The surface this binder covers is rich in positive charge: a cluster of arginines, broken by a few greasy side chains and a few acidic ones. It belongs to a restriction endonuclease type IV Mrr domain-containing protein from Thermoprotei, and the binder is an antibody Fv. Every structure and binding effect described here is computed; none has been measured in a laboratory.

Target sequence: MPKRRGSRLEDLVASRYRKAGYDVRKHLITDMGEIDVFSRRNRKRFAIEVKSGKQTLTSTDVWKHIRKSRSLRAKPKFIVGPNVKFTSKARSIAKELGVSIMRLKFSRRKGRK
Starting binder, heavy and light chains: VH: EVQLVESGGGLVQPGGSLRLSCAASGFTFSSYAMTWVRQAPGKGLEWVSVISWDGDTDYADSVKGRFTISRHNSKNTLFLQMNSLRAEDTAVYYCARVGDLQQFDVWGQGTTVTVSS VL: DIQMTQSPSSLSASVGDRVTITCRASQSIRLWLNWYQQKPGKAPKLLIFAARHLHTGAPSRFSGSGSGTDFTLTISSLQPEDFATYYCQQNYLYSPYTFGQGTKLEIK

The two are predicted to dock like this:
Amino acid sequence: MPKRRGSRLEDLVASRYRKAGYDVRKHLITDMGEIDVFSRRNRKRFAIEVKSGKQTLTSTDVWKHIRKSRSLRAKPKFIVGPNVKFTSKARSIAKELGVSIMRLKFSRRKGRK
Amino acid sequence: EVQLVESGGGLVQPGGSLRLSCAASGFTFSSYAMTWVRQAPGKGLEWVSVISWDGDTDYADSVKGRFTISRHNSKNTLFLQMNSLRAEDTAVYYCARVGDLQQFDVWGQGTTVTVSS
Amino acid sequence: DIQMTQSPSSLSASVGDRVTITCRASQSIRLWLNWYQQKPGKAPKLLIFAARHLHTGAPSRFSGSGSGTDFTLTISSLQPEDFATYYCQQNYLYSPYTFGQGTKLEIK
Repeated sequence: MPKRRGSRLEDLVASRYRKAGYDVRKHLITDMGEIDVFSRRNRKRFAIEVKSGKQTLTSTDVWKHIRKSRSLRAKPKFIVGPNVKFTSKARSIAKELGVSIMRLKFSRRKGRK
Repeated sequence: EVQLVESGGGLVQPGGSLRLSCAASGFTFSSYAMTWVRQAPGKGLEWVSVISWDGDTDYADSVKGRFTISRHNSKNTLFLQMNSLRAEDTAVYYCARVGDLQQFDVWGQGTTVTVSS
Repeated sequence: DIQMTQSPSSLSASVGDRVTITCRASQSIRLWLNWYQQKPGKAPKLLIFAARHLHTGAPSRFSGSGSGTDFTLTISSLQPEDFATYYCQQNYLYSPYTFGQGTKLEIK
């Protein structure tokens, strides 16, 4: 099968984790939905939701990713572009439940790294 | 209906071995982590072991090196191989399904293991 | 190792009473605490997960609260079928999972 299509941000995230020594799967299918980037090294597992563009994530979005991540015994993470926002309730739930949120900047000349 | 049914318990002498089985039905077994929890007579619950959907395992310190958790996904069956049994391993052994938030959301009825001379 | 300590170890209460049971973790577990009910001779049943979310099929008189290290299970109006032993359990680090020692609730 040809490889799955991914966003530019997904490819960057996958590349950074591979360079850090993680085994990486993009678009891992689970009963709870698709994980954008799944990475593991030894017993460390991350389920990473990658979001770009202009959008606002809600507490429902955070809970859905938590369920997907924990079903795989993986730590939930969001990696988001500069125009992605979270509602105040979404940020509160993420903090309370230990969900990592990382914001990446893009360079138009070198945005892949 | 989601069901878990344990079997294989019995009376065994110290140093002996037993293999417990847990038959699962009513859900996609291969998608869930599964766990064993035990309860000694008159005592509380003690987690024993877990196996993930992809086969990674972990054990309580009290059973490491003596117990082995395994699964046969095509037969919807979870196992616990117990070796070098001790009197303190005497308990009811429950299998349980690990839910999507790592809660133990379905339990079997338990099977009794008695380790005695 | 995260230790879970329940209080009280046992209590007696009358039908209709409001009952609280507490659980303390030896370090912060955020909201990653579950409550189970076990009746004599039966397997445990999940009541509450993630500190405060009622499991499907559990009676609405049960509620959970707390975060970090201190957690409470509340039964708003005790019913005869609620006599049981209640266990808290942390699942913060996935495994090892640890349970509290249990709280036995007896109905007068």

H: and L: mark the binder's heavy and light chains, and residues without a prefix belong to the target. Numbers run sequentially along each chain. On the target, helices supply W63, I66, R67, R70, S71, L72, K95, E96 and L97, while nearby strands and loops add D31, M32, R43, R45 and R73. In the starting model, the heavy chain reaches the arginines with acidic side chains and sets L101 against W63, I66 and R67. The light chain covers E96, L97, R70 and R73. Each design below is compared with the reference, meaning the best design so far. Try to answer each question before reading on.

Does L:N91W raise binding?

Prediction: It doesn't; it lowers it, by a large margin, and the reference stays as it is. N91 sits in CDR-L3, where its backbone hydrogen-bonds to R70. With W91 the model finds no reliable way to dock the binder. The lost bond never depended on the asparagine side chain, so the likelier problem is the bulk of tryptophan.

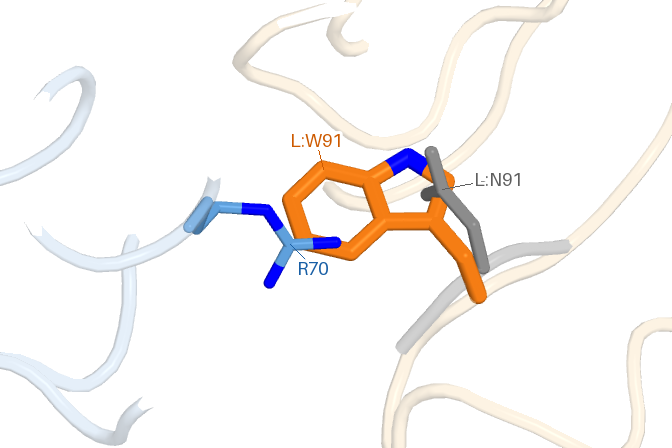
L:N91W laid onto the earlier pose near R70, with the old side chain in gray, the new one in orange and the target in blue. Each close-up shows one of several predicted models, with close polar atoms joined by dashes; the discussion ignores those that don't recur across predictions.

Would you be able to tell me whether H:L101K damages the interface between this binder and the target?

Prediction: Yes, binding likely suffers, and badly; the reference is kept. In CDR-H3, L101 packs against W63, I66 and R67, and its backbone hydrogen-bonds to R70. K101 leaves no trustworthy docked arrangement. A probable reason is that lysine brings positive charge to a greasy contact that already has arginines beside it.

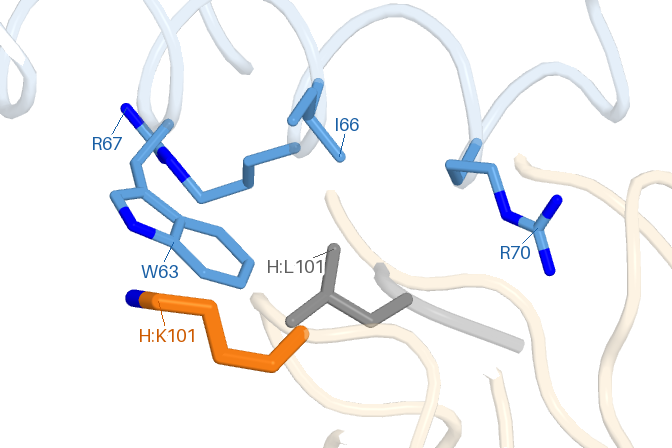
H:L101K beside W63, I66, R67 and R70.

Statement: H:S52T, H:D56S, H:L101F and L:Y92S together would impair recognition of the target. True?

Prediction: True, recognition would be impaired, severely, so the reference does not move. Before the changes, D56 in CDR-H2 forms salt bridges with R40 and R45, and L101 packs as described above. S52 and Y92 make only marginal contact, with R45 and R73 and with R70 respectively. Afterwards the binding position is no longer predicted with confidence. Losing the negative charge of D56 may contribute, but four changes arrive together and none can be singled out.

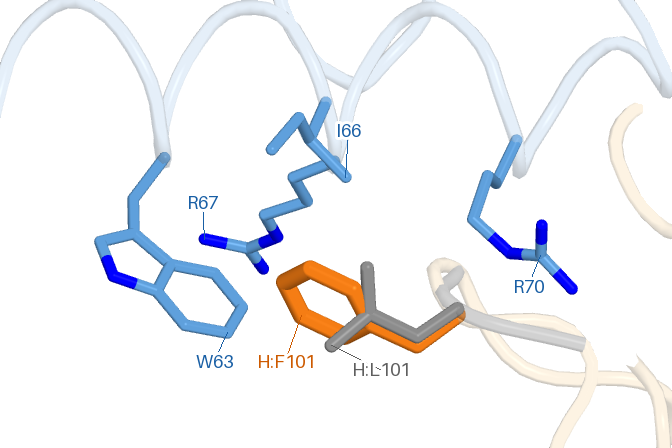
H:L101F beside W63, I66, R67 and R70.

Does L:Y94K raise binding?

Prediction: It does, clearly, and K94 joins the reference. Y94, in CDR-L3, packs on R70, R73 and A74, and its side chain hydrogen-bonds to the backbone of A74. K94 instead packs on R43, R45 and R73, with a backbone hydrogen bond to R73. Elsewhere, H:D56 swaps its salt bridge with R40 for one with R73, while H:Q102 gives up a hydrogen bond to the backbone of R70. Lysine lies close to the like charges of R43 and R73, so the contacts do not fully explain the gain.

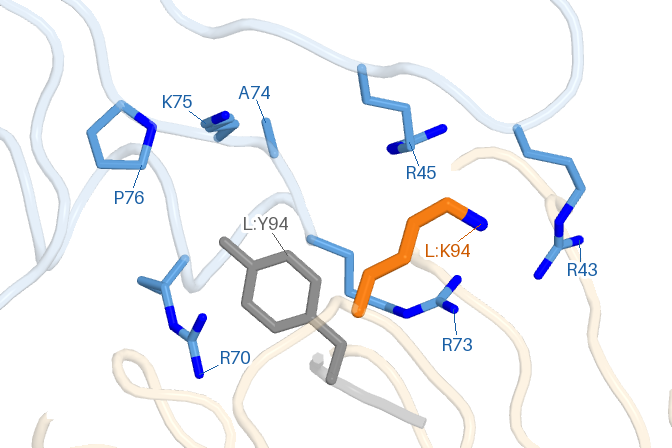
L:Y94K among R43, R45, R70, R73, A74, K75 and P76.

Would you be able to tell me whether H:S31R, H:D56E, L:L93D and L:Y97F together damage the interface between this binder and the target?

Prediction: No, they likely benefit binding, clearly, and all four enter the reference. In CDR-H1, S31 hydrogen-bonds to D31 of the target; R31 forms a salt bridge with it. D56 holds R73, whereas E56 holds both R45 and R73. In CDR-L3, L93 has no steady partner, but D93 pairs with K75. Position 97 stays marginal near R73 either way. Some packing on R73 by H:A33 and H:Q102 is lost. Better pairing of opposite charges is a reasonable explanation, though the shares of the four changes remain unknown.

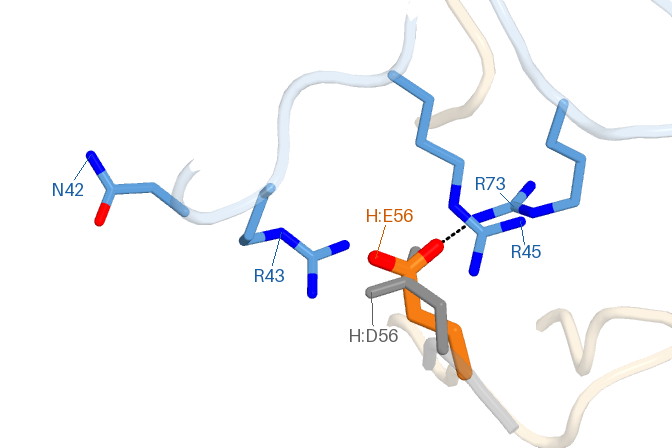
H:D56E near N42, R43, R45 and R73.

Statement: L:A50F and L:N91W together would impair recognition of the target. True?

Prediction: True, recognition would be impaired, by a wide margin, and the reference holds. A50, in CDR-L2, only grazes W63, while the backbone of N91 still bonds to R70. With both changes the docking becomes unreliable. Bulk at position 91 is again a plausible cause, since N91W also fails alone in the starting design. What A50F adds is unclear.

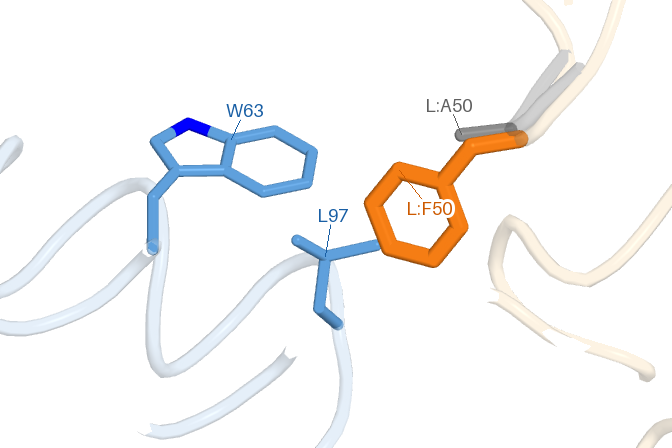
L:A50F laid onto the earlier pose near W63 and L97.

Does combining H:A33E, H:Q102D, L:W32I and L:R52Y raise binding?

Prediction: It doesn't; it lowers it greatly, and the reference is unchanged. L:W32, in CDR-L1, packs on I66, R70 and L97, and its side chain hydrogen-bonds to the backbone of L97. L:R52, in CDR-L2, forms a salt bridge with E96. H:Q102 packs on R70, and H:A33 lightly touches R73. None of this survives in a dependable model. Isoleucine cannot replace tryptophan's hydrogen bond, nor tyrosine arginine's charge, which may matter here; the changes are not separated.

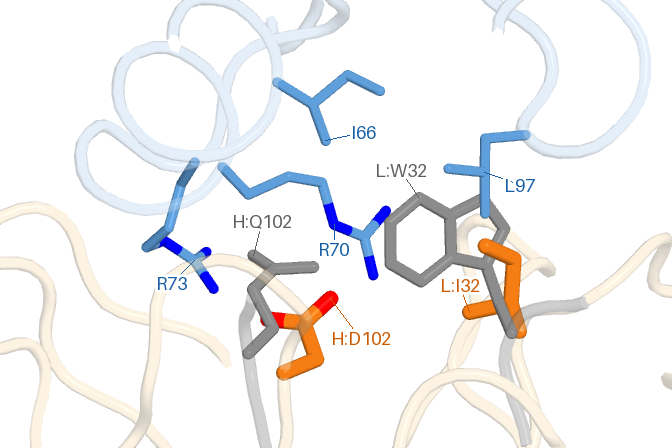
L:W32I and H:Q102D laid onto the earlier pose near I66, R70, R73 and L97.

Would you be able to tell me whether H:D54N damages the interface between this binder and the target?

Prediction: Yes, binding likely suffers, heavily, and D54 stays in the reference. This CDR-H2 aspartate makes salt bridges with R40 and R45. Asparagine is close to it in size but carries no charge, and the predicted complex loses its definition. As the only change, it points to the negative charge as the feature that matters.

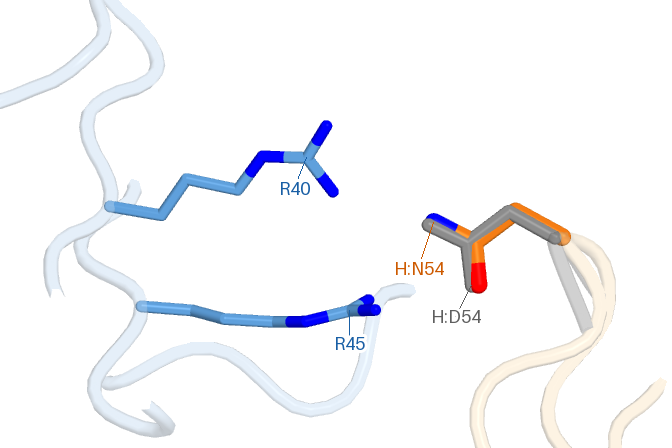
H:D54N laid onto the earlier pose near R40 and R45.

Statement: H:L101S and L:R30G together would impair recognition of the target. True?

Prediction: True, recognition would be impaired, drastically, and neither change is adopted. H:L101 packs on W63 and R67. L:R30, in CDR-L1, packs on E96, L97 and G98, and its side chain hydrogen-bonds to the backbone of K95. With both altered, no dependable placement remains. Small, polar serine probably covers W63 poorly, but this pair alone cannot divide the blame.

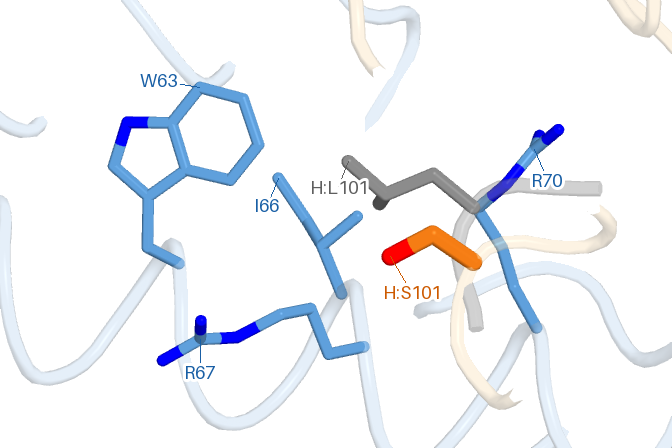
H:L101S beside W63, I66, R67 and R70.

Does L:R30G raise binding?

Prediction: It doesn't; it lowers it, plainly though not drastically, and R30 remains in the reference. G30 merely skims E96, so the packing on E96, L97 and G98 and the bond to the backbone of K95 disappear. Glycine has no side chain to supply them. The same change paired with H:L101S is predicted to do far more harm, which suggests that the serine adds much of that damage.

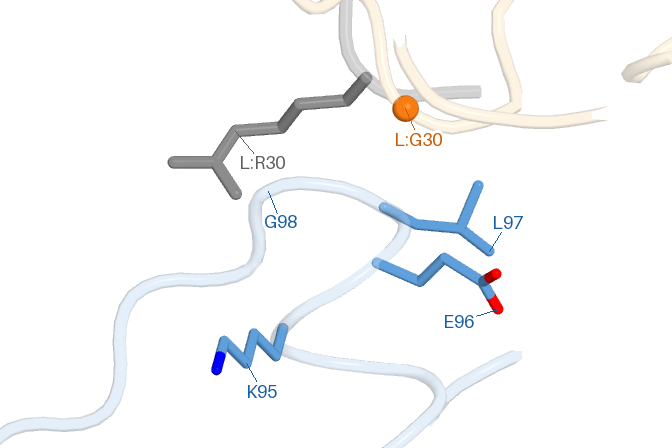
L:R30G near K95, E96, L97 and G98.

Would you be able to tell me whether H:D100G with H:Q102R damages the interface between this binder and the target?

Prediction: Yes, binding likely suffers, by a large amount, and the reference stands. In CDR-H3, D100 packs on R67, forms a salt bridge with it and shares a backbone-to-backbone hydrogen bond with S71. Q102 packs on R70. The altered loop gives no settled complex. The pair removes a negative charge and adds a positive one among arginines, a likely source of trouble, though neither change is tested alone.

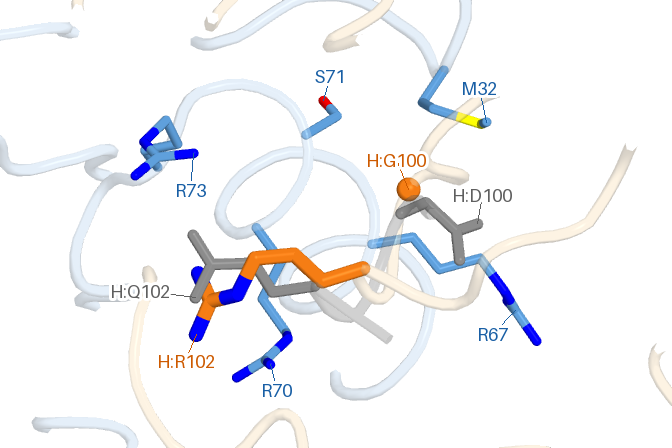
H:D100G and H:Q102R near M32, R67, R70, S71 and R73.

Statement: H:D54Y with L:R52K would impair recognition of the target. True?

Prediction: True, recognition would be impaired, clearly but not drastically, and the reference is retained. D54 trades its salt bridges with R40 and R45 for a tyrosine that hydrogen-bonds to R45 and to the backbone of L72, and packs on L72. K52 keeps the salt bridge with E96. H:W53 and L:S95 gain hydrogen bonds, to the backbone of S71 and to R73, while H:D100 loses its backbone bond with S71. The missing negative charge at position 54 probably outweighs the new contacts, though R52K may also play a part.

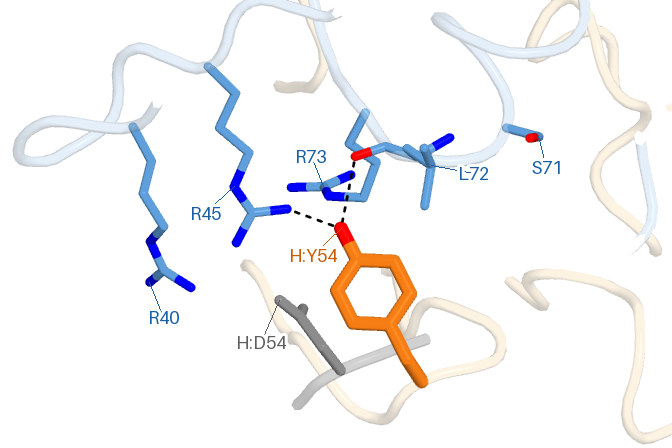
H:D54Y near R40, R45, S71, L72 and R73.

Does H:L101A with L:K94L raise binding?

Prediction: It doesn't; it lowers it sharply, and the reference carries on. L101 packs on W63 and R67. K94 packs on R43 and R73, with hydrogen bonds from its side chain to the backbone of R43 and from its backbone to R73. The model cannot settle on a pose for the new pair. Alanine is probably too small to fill leucine's place, but the effect of K94L cannot be separated from it.

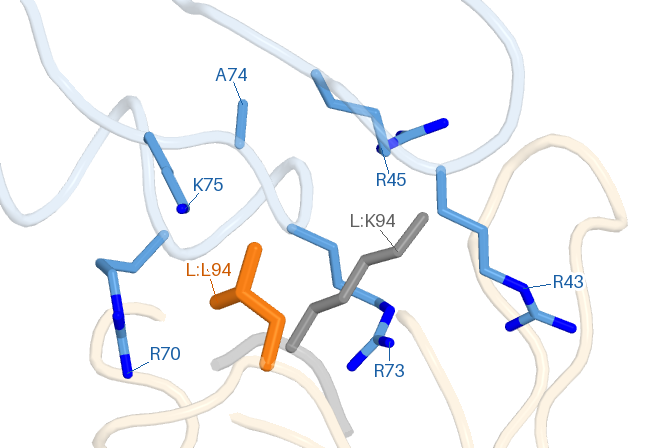
L:K94L among R43, R45, R70, R73, A74 and K75.

Would you be able to tell me whether H:S52A, H:E56L, H:D100G and L:W32F together damage the interface between this binder and the target?

Prediction: Yes, binding likely suffers, very strongly, and none of the four is carried forward. E56 bridges to R45 and R73, and D100 to R67. W32 packs on I66, R70 and L97 and hydrogen-bonds to the backbone of L97, while S52 is peripheral. Confidence in the complex collapses. Removing two acids that face arginines is a sensible suspect, but the design cannot say which change costs most.

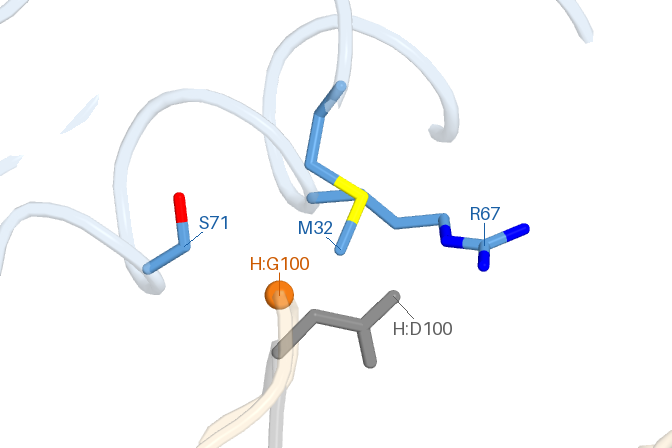
H:D100G near M32, R67 and S71.

Statement: H:S52G with H:W53Y would impair recognition of the target. True?

Prediction: Not true; recognition would improve, clearly, and both changes join the reference. In CDR-H2, W53 packs on L72, and Y53 packs on both M32 and L72. Position 52 has only slight contact before and after. L:S95 gains a hydrogen bond to R73, but H:E56 loses its salt bridge with R45 and H:D100 its backbone bond with S71. With gains and losses mixed, the contacts do not settle why the pair ranks higher.

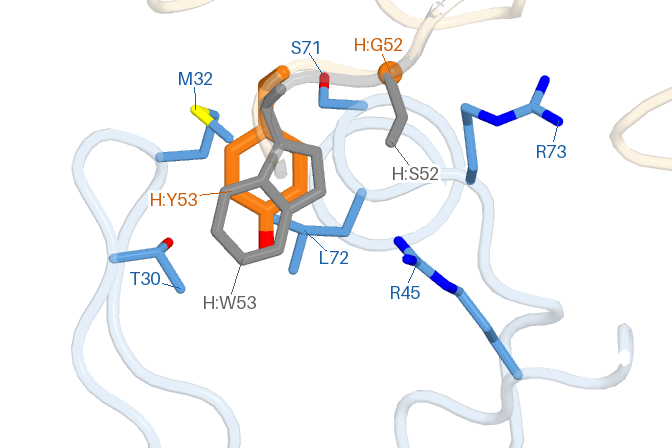
H:W53Y and H:S52G near T30, M32, R45, S71, L72 and R73.

Does L:L31K with L:S95T raise binding?

Prediction: It doesn't; it lowers it severely, and the reference is untouched. L31, in CDR-L1, packs on E96 and L97, and S95 hydrogen-bonds to R73. The changed binder has no convincing pose. Lysine might suit E96, but its charge is probably a poor match for greasy L97. Whether S95T hurts is unknown.

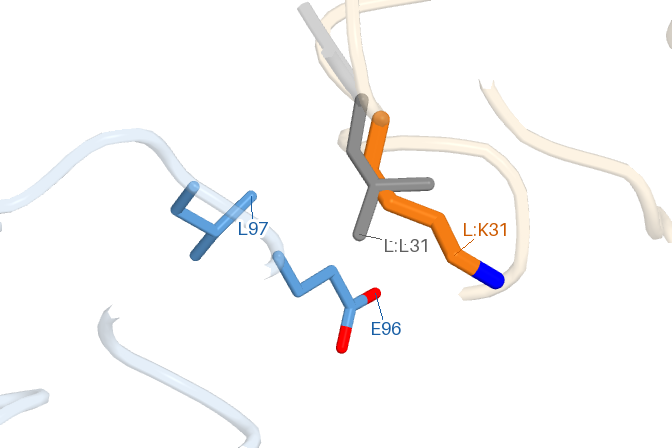
L:L31K near E96 and L97.

Would you be able to tell me whether H:G52A, L:R30Y, L:L31M and L:N91K together damage the interface between this binder and the target?

Prediction: Yes, binding likely suffers, to a large degree, and the reference remains. R30 bonds to the backbone of K95 and packs on E96, L97 and G98; L31 packs on E96 and L97; the backbone of N91 bonds to R70. G52 hardly meets R73. These contacts give way to an uncertain placement. The larger side chain at position 91 may be one cause, but the four effects are not separated.

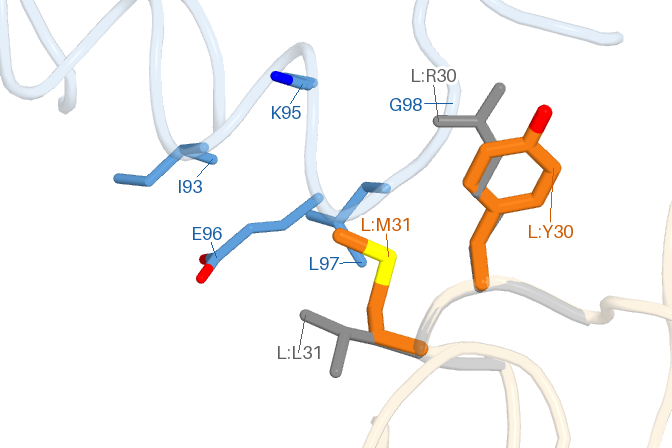
L:R30Y and L:L31M laid onto the earlier pose near I93, K95, E96, L97 and G98.

The best design overall is therefore the one that gained H:S52G and H:W53Y. It also carries H:S31R, H:D56E, L:L93D, L:Y94K and L:Y97F, and is predicted to bind far better than the starting binder.

Final binder, heavy and light chains: VH: EVQLVESGGGLVQPGGSLRLSCAASGFTFSRYAMTWVRQAPGKGLEWVSVIGYDGETDYADSVKGRFTISRHNSKNTLFLQMNSLRAEDTAVYYCARVGDLQQFDVWGQGTTVTVSS VL: DIQMTQSPSSLSASVGDRVTITCRASQSIRLWLNWYQQKPGKAPKLLIFAARHLHTGAPSRFSGSGSGTDFTLTISSLQPEDFATYYCQQNYDKSPFTFGQGTKLEIK

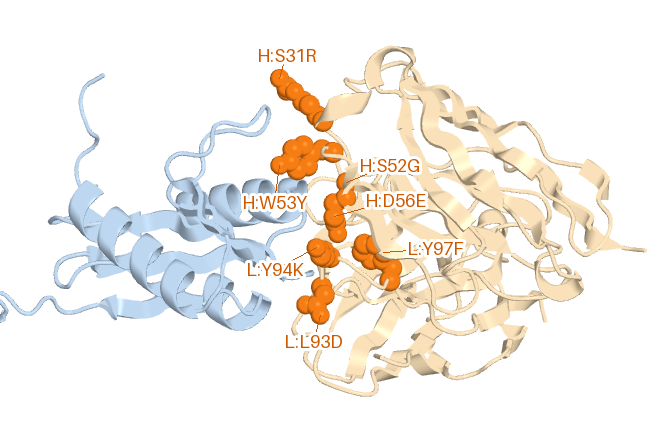
The whole final complex, with the target in pale blue, the binder in pale orange and the side chains that differ from the start as orange spheres.

What does this target want from a binder? Above all, the predictions favor negative charge facing its arginines. H:D54 has the clearest support: the neutral N54 fails alone, and Y54 also does worse, though in company. Acids at H:56 and H:100 fit the same pattern, with E56 arriving in a successful group and their neutral replacements appearing only in failed ones. Where the target turns acidic, arginine suits: H:R31 meets D31, and L:R52 meets E96.

At H:101, the predictions favor keeping leucine against W63 and R67. Lysine fails alone, and phenylalanine, serine and alanine fail in combinations. L:W32 and L:L31 cover the greasy patch around L97, and their replacements appear only in failed groups. L:R30 earns its place through its side chain, as the glycine change shows. L:N91 is best left alone: tryptophan fails there by itself, and lysine fails in a group.

Two lessons call for caution. L:K94 is favored over tyrosine despite its arginine neighbors, so like charge nearby is not always disqualifying. G52 and Y53 in the heavy chain are favored as a pair, and their separate worth is untested. The changes to avoid are those that strip acids from the arginine-facing loops, put charge or a poor fit at H:101, or add bulk at L:91.